# Shaping a nanobody against an EF-Tu-like domain

The target is the translation elongation factor EFTu/EF1A C-terminal domain-containing protein from the Chryseobacterium group.

Target sequence: MKQPSHFKALINYYSTEKGGLVSPISTGFRAAFQFPFELQTYIGVHIFEEEDLIFPGDSATLDIALINADSFLDKLYTGMDFEISDNSGIIANGIITNVYS

Starting nanobody, numbered sequentially along the chain: EVQLVESGGGLVQPGGSLRLSCAASGFTFEESSMSWVRQAPGKGLEWVAVILGYGGAGDYVDSVKGRFTISRDNAKKSLYLQMNSLRAEDTAVYYCARNEFGRFPGGFEKSAVRGQGTLVTVSS

The predicted pose of the binder on its target:
């Protein structure tokens, strides 16, 4: 089932040695996104080519779909920073480079 | 204290080129993602390009892809924007900015812009 993407971002995933990812991720990976001025985090689904992997320490441009974020979507803008976390802590940071309508 | 000083702007004809520079101090430059933003006369800030820290990748707003190249020199604490094939709509004051992830208001809000900028005017 295809999810509509809300934005494209350039994301830097921290290496394992810096406390980031411990294993590669594939499309569909879910993690919490923290945005400026917004106390609530939103789960974001990583959307990229099915056969690709993102490794600890990689950077990548990819699409994100936020879950249950309809009231927040109109606040997204190009150039907006964010952090990504999982249950181990902050695993990545990124910047929105395109917002889809 | 964070200081960002832009230079390299000027008057250029459509189709011309300019190279902007940004001298940075007061923070660990090589660890920081850096952006160029611009403000056209009477408009709000528009993000133009970003380059990640640690020799990272960059990306661009669609309107400048293929024409602009962002780069950095970590030893010189300097950020660059090579602008080719300039168009009238590229006329703006250009600012460099440090990306600030999630800890403070304003990512690329105007309050996060620290320098005076450098004016680029593209006019025949």
């Amino acid at each position: 089932m295809k999810q509509p993407s809300h934005f494209k971002a350039l994301i830097n995933y921290y290496s394992t040695e810096k406390g980031g990812l411990v294993s590669p991720i594939s499309t569909g990976f879910r993690a919490a996104f923290q945005f400026p001025f917004e106390l609530q985090t939103y789960i974001g689904v990583h959307i990229f080519e099915e056969e690709d992997l993102i490794f600890p320490g990689d950077s990548a441009t990819l699409d994100i779909a936020l879950i249950n974020a309809d009231s927040f979507l109109d606040k997204l803008y190009t150039g907006m920073d964010f952090e990504i976390s999982d249950n181990s802590g902050i695993i990545a940071n990124g910047i929105i480079t395109n917002v889809y309508s | 204290e964070v200081q960002l000083v832009e230079s390299g702007g000027g008057l250029v004809q459509p189709g011309g080129s300019l190279r902007l520079s940004c001298a940075a101090s007061g923070f660990t430059f090589e660890e920081s993602s850096m952006s160029w933003v611009r403000q056209a006369p009477g408009k709000g800030l528009e993000w133009v390009a970003v380059i990640l820290g640690y020799g990272g990748a960059g990306d661009y707003v669609d309107s400048v892809k293929g024409r602009f190249t962002i780069s950095r020199d970590n030893a010189k604490k300097s950020l660059y924007l090579q602008m080719n094939s300039l168009r009238a709509e590229d006329t703006a004051v250009y600012y460099c900015a440090r990306n600030e992830f999630g800890r403070f208001p304003g990512g690329f809000e105007k309050s996060a812009v620290r320098g005076q900028g450098t004016l680029v005017t593209v006019s025949s």

All structures and binding effects described here are computed predictions, and none has been measured.

## CDR2 and CDR3 against the target's strands

The first candidate is G58V+F108L+E109K. In the starting design, CDR3 residue F108 rests on target G79 and I95, while G58 only grazes target L10 and E109 grazes target Y77. The candidate is predicted to bind worse. It has no reliable pose, so contacts cannot show which mutation matters, and the starting design remains the current lead.

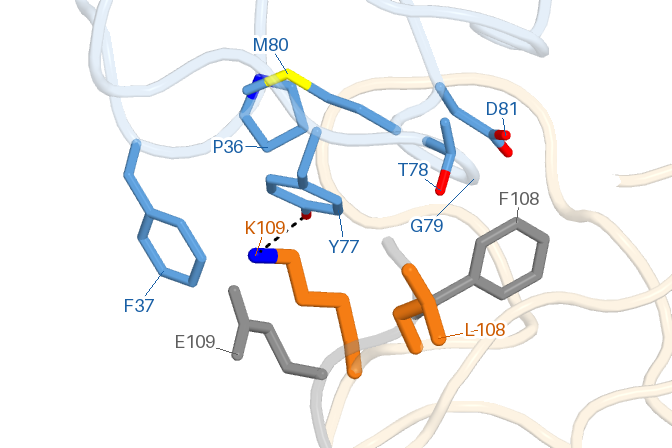
F108L and E109K near target F37, Y77 and G79, with old side chains in gray, new ones in orange and target residues in blue. Here and below, any dashes link polar atoms that lie close in one sampled model; the text follows the consensus of the predictions, so the two can differ.

Next comes V50L+N99M+G106I. Binder V50 sits against target I95, N99 hydrogen-bonds to target D81, and G106 brushes target P36, F37 and Y77. This combination is predicted to bind far worse and cannot be placed with confidence. Methionine cannot replace asparagine's hydrogen bond to an aspartate, and leucine may crowd position 50.

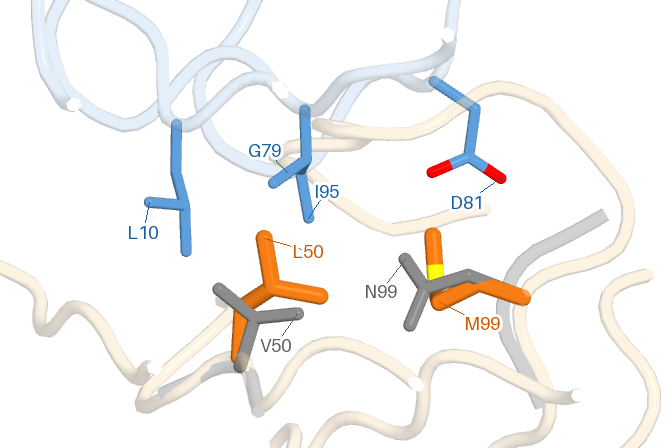
N99M and V50L, laid onto the earlier pose, beside target L10, G79, D81 and I95.

F101L+G107R changes a ring that lies across target D81, E83, N93 and G94, along with a glycine that skims target Y77. The pair is predicted to bind worse. No dependable pose emerges, but leucine may cover that patch less well than a flat phenyl ring.

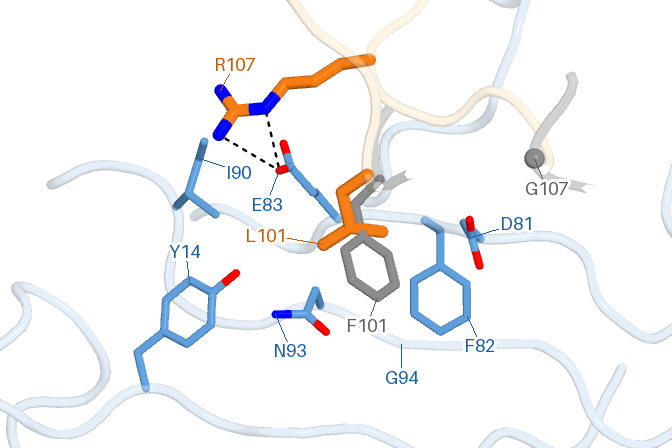
F101L and G107R with target D81, E83, N93 and G94.

In L52W+N99H+F101N, the binder replaces a leucine nestled against target L10 and N12, the asparagine bonded to target D81, and the same phenyl ring. It is predicted to bind far worse, again without a trustworthy pose. Extra bulk at 52 and lost nonpolar surface at 101 are plausible causes, though neither is tested alone.

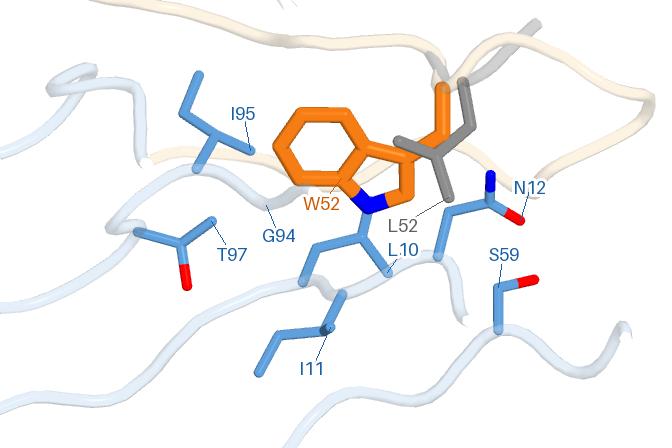
L52W, laid onto the earlier pose, among target L10, N12, S59 and I95.

## CDR3 near target Y77 and G79

G107T+F108L alters the glycine beside target Y77 and the ring on target G79 and I95. The candidate is predicted to bind about as well as the current lead and is not kept. Neither new residue holds a steady contact, which suggests that the packing of F108 is dispensable.

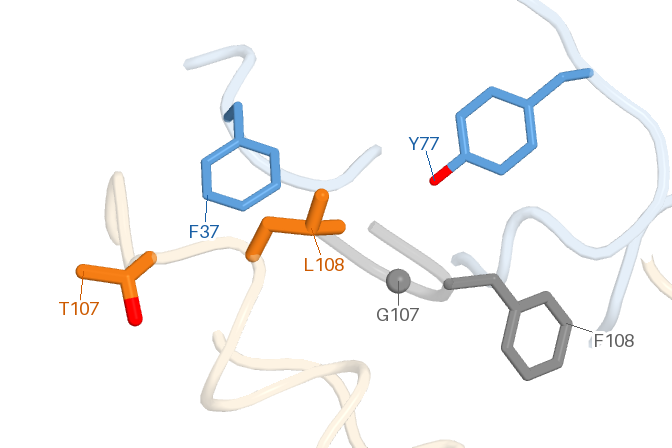
F108L and G107T near target F37 and Y77, with the old binder laid onto the new pose.

G106D+F108S+E109D replaces that ring too, plus two neighbors that lightly touch target Y77. Predicted binding is essentially unchanged, and the current lead stays. None of the three new side chains engages the target consistently, so these polar groups may simply face water.

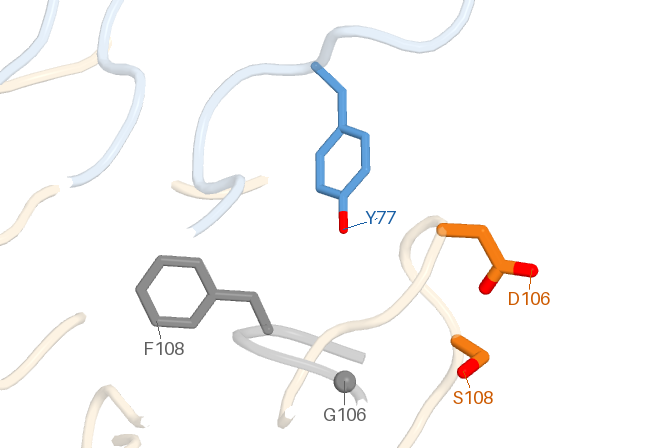
F108S and G106D near target Y77, with the old binder laid onto the new pose.

## The polar contacts at target T97 and D81

With D59Q+P105E, the mutations fall on an aspartate that touches and hydrogen-bonds to target T97, and a proline that leans on target F37. The result is predicted to bind far worse, and its pose is uncertain. The longer, neutral glutamine may miss the bond to T97, or glutamate may sit poorly beside the nonpolar F37.

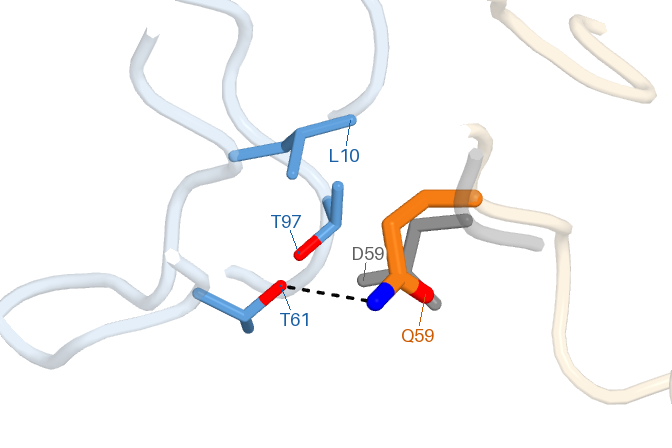
D59Q with target L10, T61 and T97.

G55N+N99H changes a CDR2 glycine with no lasting contact and the asparagine bonded to target D81. It is predicted to bind far better and becomes the current lead, so both mutations carry forward.

Binder N55 adds a hydrogen bond to target S59. H99 keeps the bond to target D81 while packing against both D81 and I95. Nearby, F101 gains contact with target I95 and F108 with target Y77. Histidine probably suits this mixed surface because it offers a hydrogen-bond donor and a flat ring together, although its share of the gain cannot be separated from that of N55. The earlier loss with L52W+N99H+F101N now looks more likely to stem from positions 52 or 101.

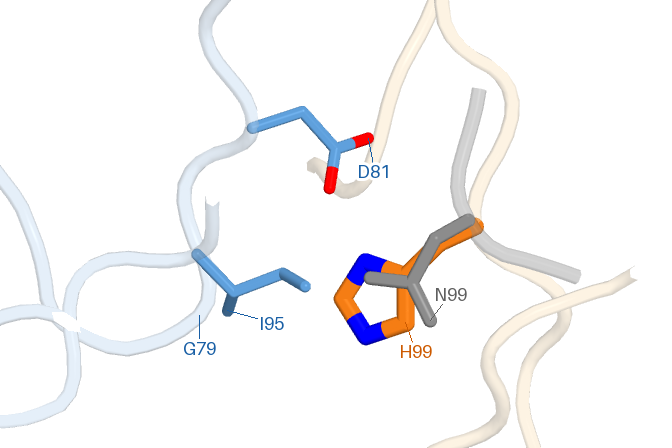
N99H with target G79, D81 and I95.

## CDR3 along the target's loops

Y54H+G107K+F108W is built on this new lead, where Y54 grazes target K18 and G107 grazes target D81. F108 lies against target Y77 and G79, with a backbone hydrogen bond to Y77. The candidate is predicted to bind about the same and is set aside. H54 meets target N12, while K107 and W108 have no stable contacts, so a gain and a loss may cancel.

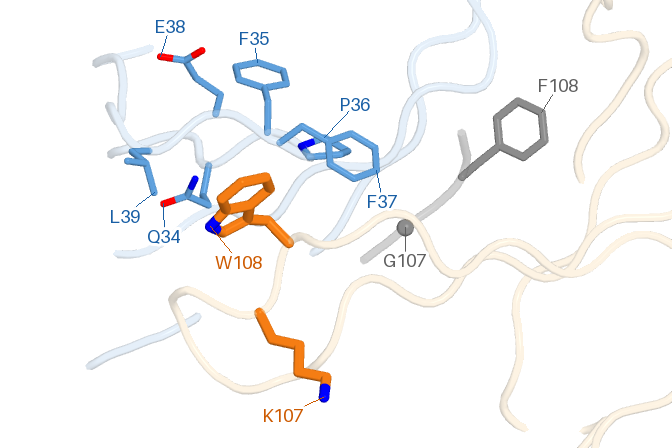
F108W and G107K near target Q34 through L39, with the old binder laid onto the new pose.

G102S+G106R+F108I changes F108 along with two glycines: G102 brushes target E83, and G106 brushes target P36, F37 and D81. This version is predicted to bind worse. S102 only skims target E83 and I90, I108 skims target F37, and R106 finds no steady partner. Since other substitutions at 106 and 108 are tolerated, lost flexibility at 102 is one possible cause.

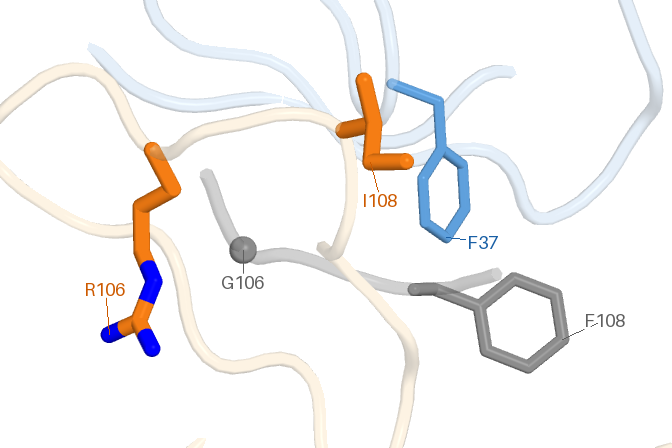
F108I and G106R near target F37, with the old binder laid onto the new pose.

In the current lead, the residues changed by E100H+G102Y+E109N graze target D81, graze E83 and press on F37, respectively. The candidate is predicted to bind worse. H100 still grazes target D81, Y102 just reaches target P36 and F37, and N109 loses contact. F101 also leaves target N93 and I95 for Q34, F35 and P36. The loop appears to rearrange, which again fits a need for glycine at 102.

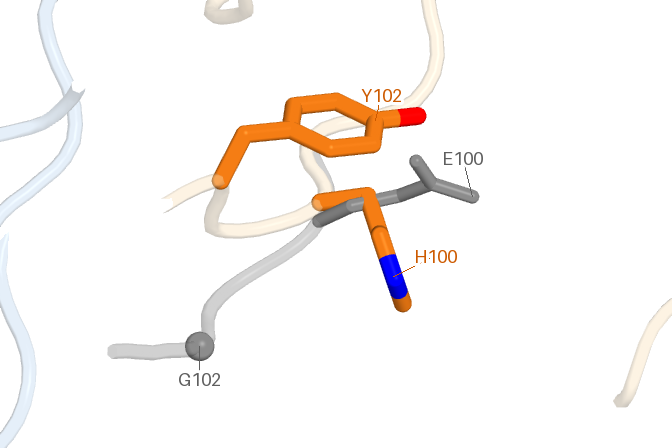
G102Y and E100H, with the old binder laid onto the new pose and no target residue close enough to draw.

## The patch around target L10 and I95

V50I+Y54N+F104L alters the valine on target I95, the tyrosine near target K18 and a phenylalanine with no steady contact. It is predicted to bind far worse. I50 still meets target I95 and N54 hydrogen-bonds to target N12. Binder W47 gains contact with I95 as F101 loses it, and K110 reaches target F37. Extra bulk at 50 may shift the packing, but these contacts do not readily explain so large a drop.

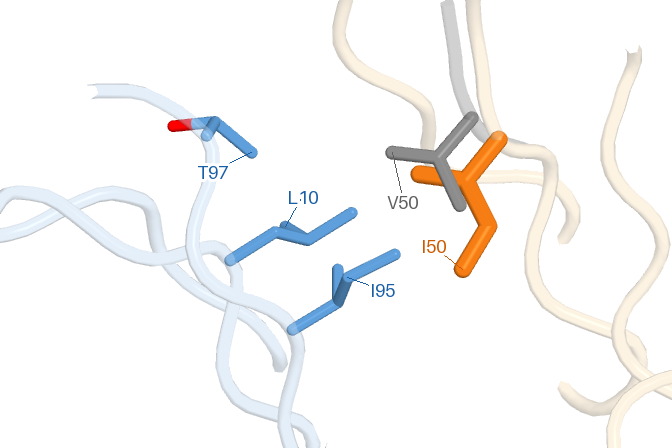
V50I with target L10, I95 and T97.

L52D+F101I+F108R replaces three packing residues: L52 on target L10, F101 on the patch spanning target D81 and I95, and F108 on target Y77 and G79. The trio is predicted to bind far worse and yields no reliable pose. A charge against nonpolar L10 and removal of the ring at 101 could both contribute.

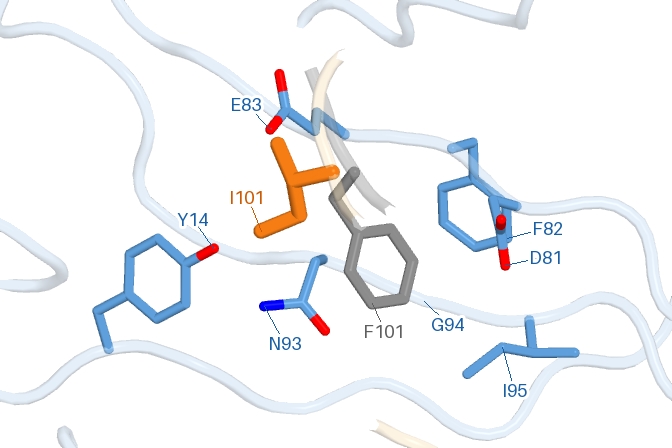
F101I, laid onto the earlier pose, with target D81, E83, N93, G94 and I95.

L52H+F101W+G107S revisits two of those positions, plus the glycine that brushes target D81. This candidate is predicted to bind far worse. H52 packs against and hydrogen-bonds to target N12 and S59, while V50 takes up contact with target L10. W101 keeps target N93, G94 and I95 but loses D81 and E83. The new hydrogen bonds apparently cannot make up for the altered fit.

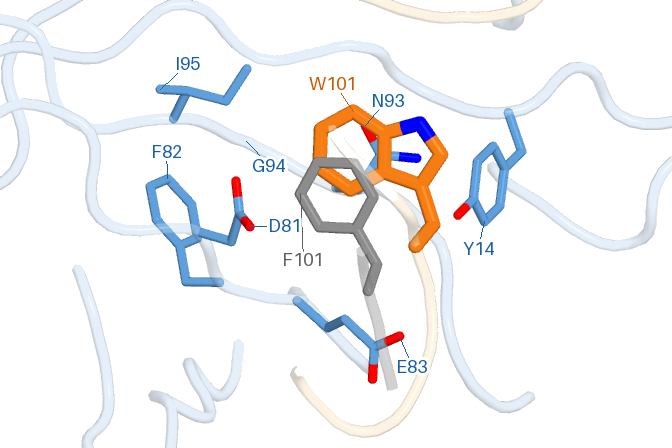
F101W with target D81, E83, N93, G94 and I95.

## The base of CDR3 and the tip of CDR2

P105I+K110R+S111F changes the proline on target F37 and two residues without lasting contacts. It is predicted to bind better, and all three mutations join the current lead.

I105 has no steady contact, but R110 lies against target Y77, and F111 covers target Y77 and G79 as F108 gives them up. Arginine's flat guanidinium group and a phenyl ring both suit a tyrosine surface, which may explain the gain. Binder K65 also no longer sits close to target K8, possibly easing repulsion.

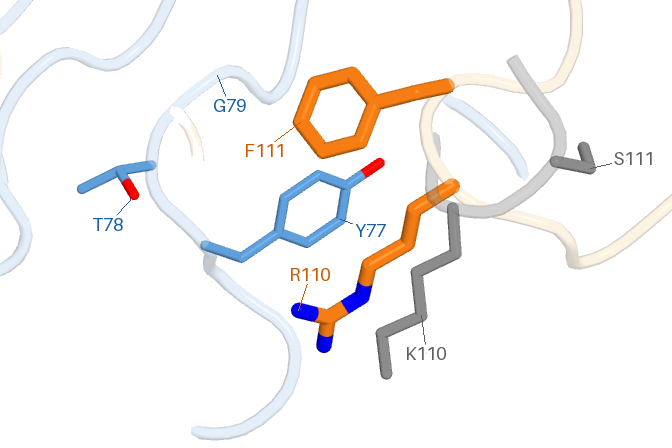
S111F and K110R beside target Y77, T78 and G79, with the old binder laid onto the new pose.

Y54S+E109D+A112P alters residues that now touch little: E109 grazes target F37, and the other two have no consistent partner. The candidate is predicted to bind better and becomes the current lead. S54 hydrogen-bonds to target N12, D109 still grazes F37, and P112 makes no steady contact. The new bond may help, though N54 also bonds to N12 in a candidate that fares poorly. Proline might additionally stiffen the base of CDR3.

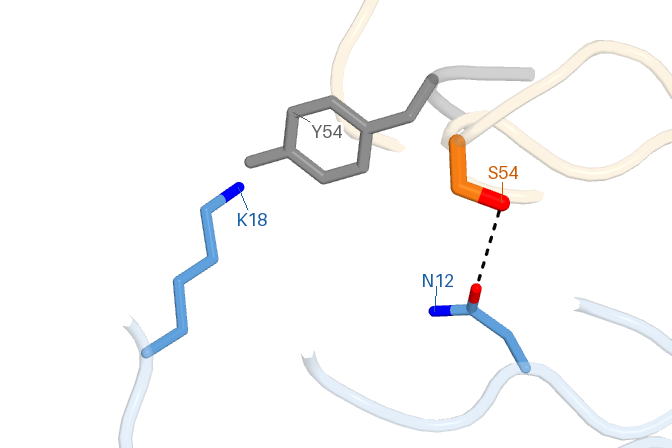
Y54S with target N12 and K18.

## The whole interface

The best design overall carries Y54S+G55N+N99H+P105I+E109D+K110R+S111F+A112P. It is predicted to bind far better than the start, and its interface is modelled with confidence.

Final sequence: EVQLVESGGGLVQPGGSLRLSCAASGFTFEESSMSWVRQAPGKGLEWVAVILGSNGAGDYVDSVKGRFTISRDNAKKSLYLQMNSLRAEDTAVYYCARHEFGRFIGGFDRFPVRGQGTLVTVSS

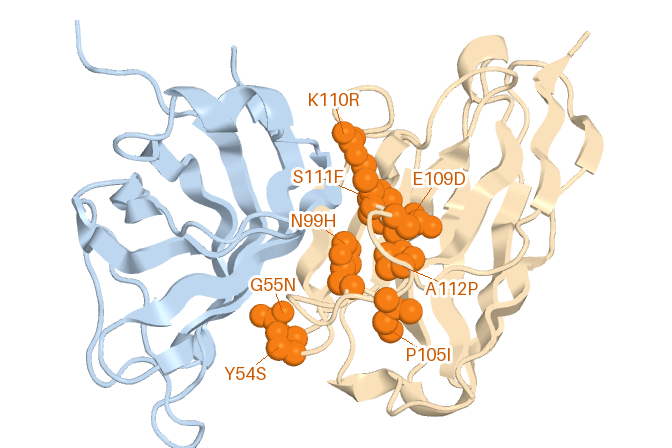
The final complex, with the target in pale blue, the binder in pale orange and side chains that differ from the start as orange spheres.

The predictions favor a closely fitted core on the target's strands. Binder H99 bonds to target D81 and packs against I95, the E100 backbone also bonds to D81, and F101 spans target D81, E83, N93, G94 and I95. Modest nonpolar side chains, V50 and L52, cover target I95 and L10, while framework W47 rests on target T78, G79 and T97.

Around that core, they favor short polar side chains in CDR2: S54, N55 and D59 bond to target N12, S59 and T97, respectively. The target's loops take flat side chains, with binder F104 and F108 against F37, and R110 and F111 against Y77. Positions 107 and 108 tolerate several substitutions in earlier leads.

The predictions argue against enlarging V50 or replacing L52, D59, F101 or G102. Every candidate that does so is predicted to bind worse, although each carries other mutations, and L52 never changes without F101. The most repeated warning concerns F101, where candidates with aliphatic, polar and larger aromatic replacements all lose ground. The favored approach is to preserve that core packing and add contacts at its edges.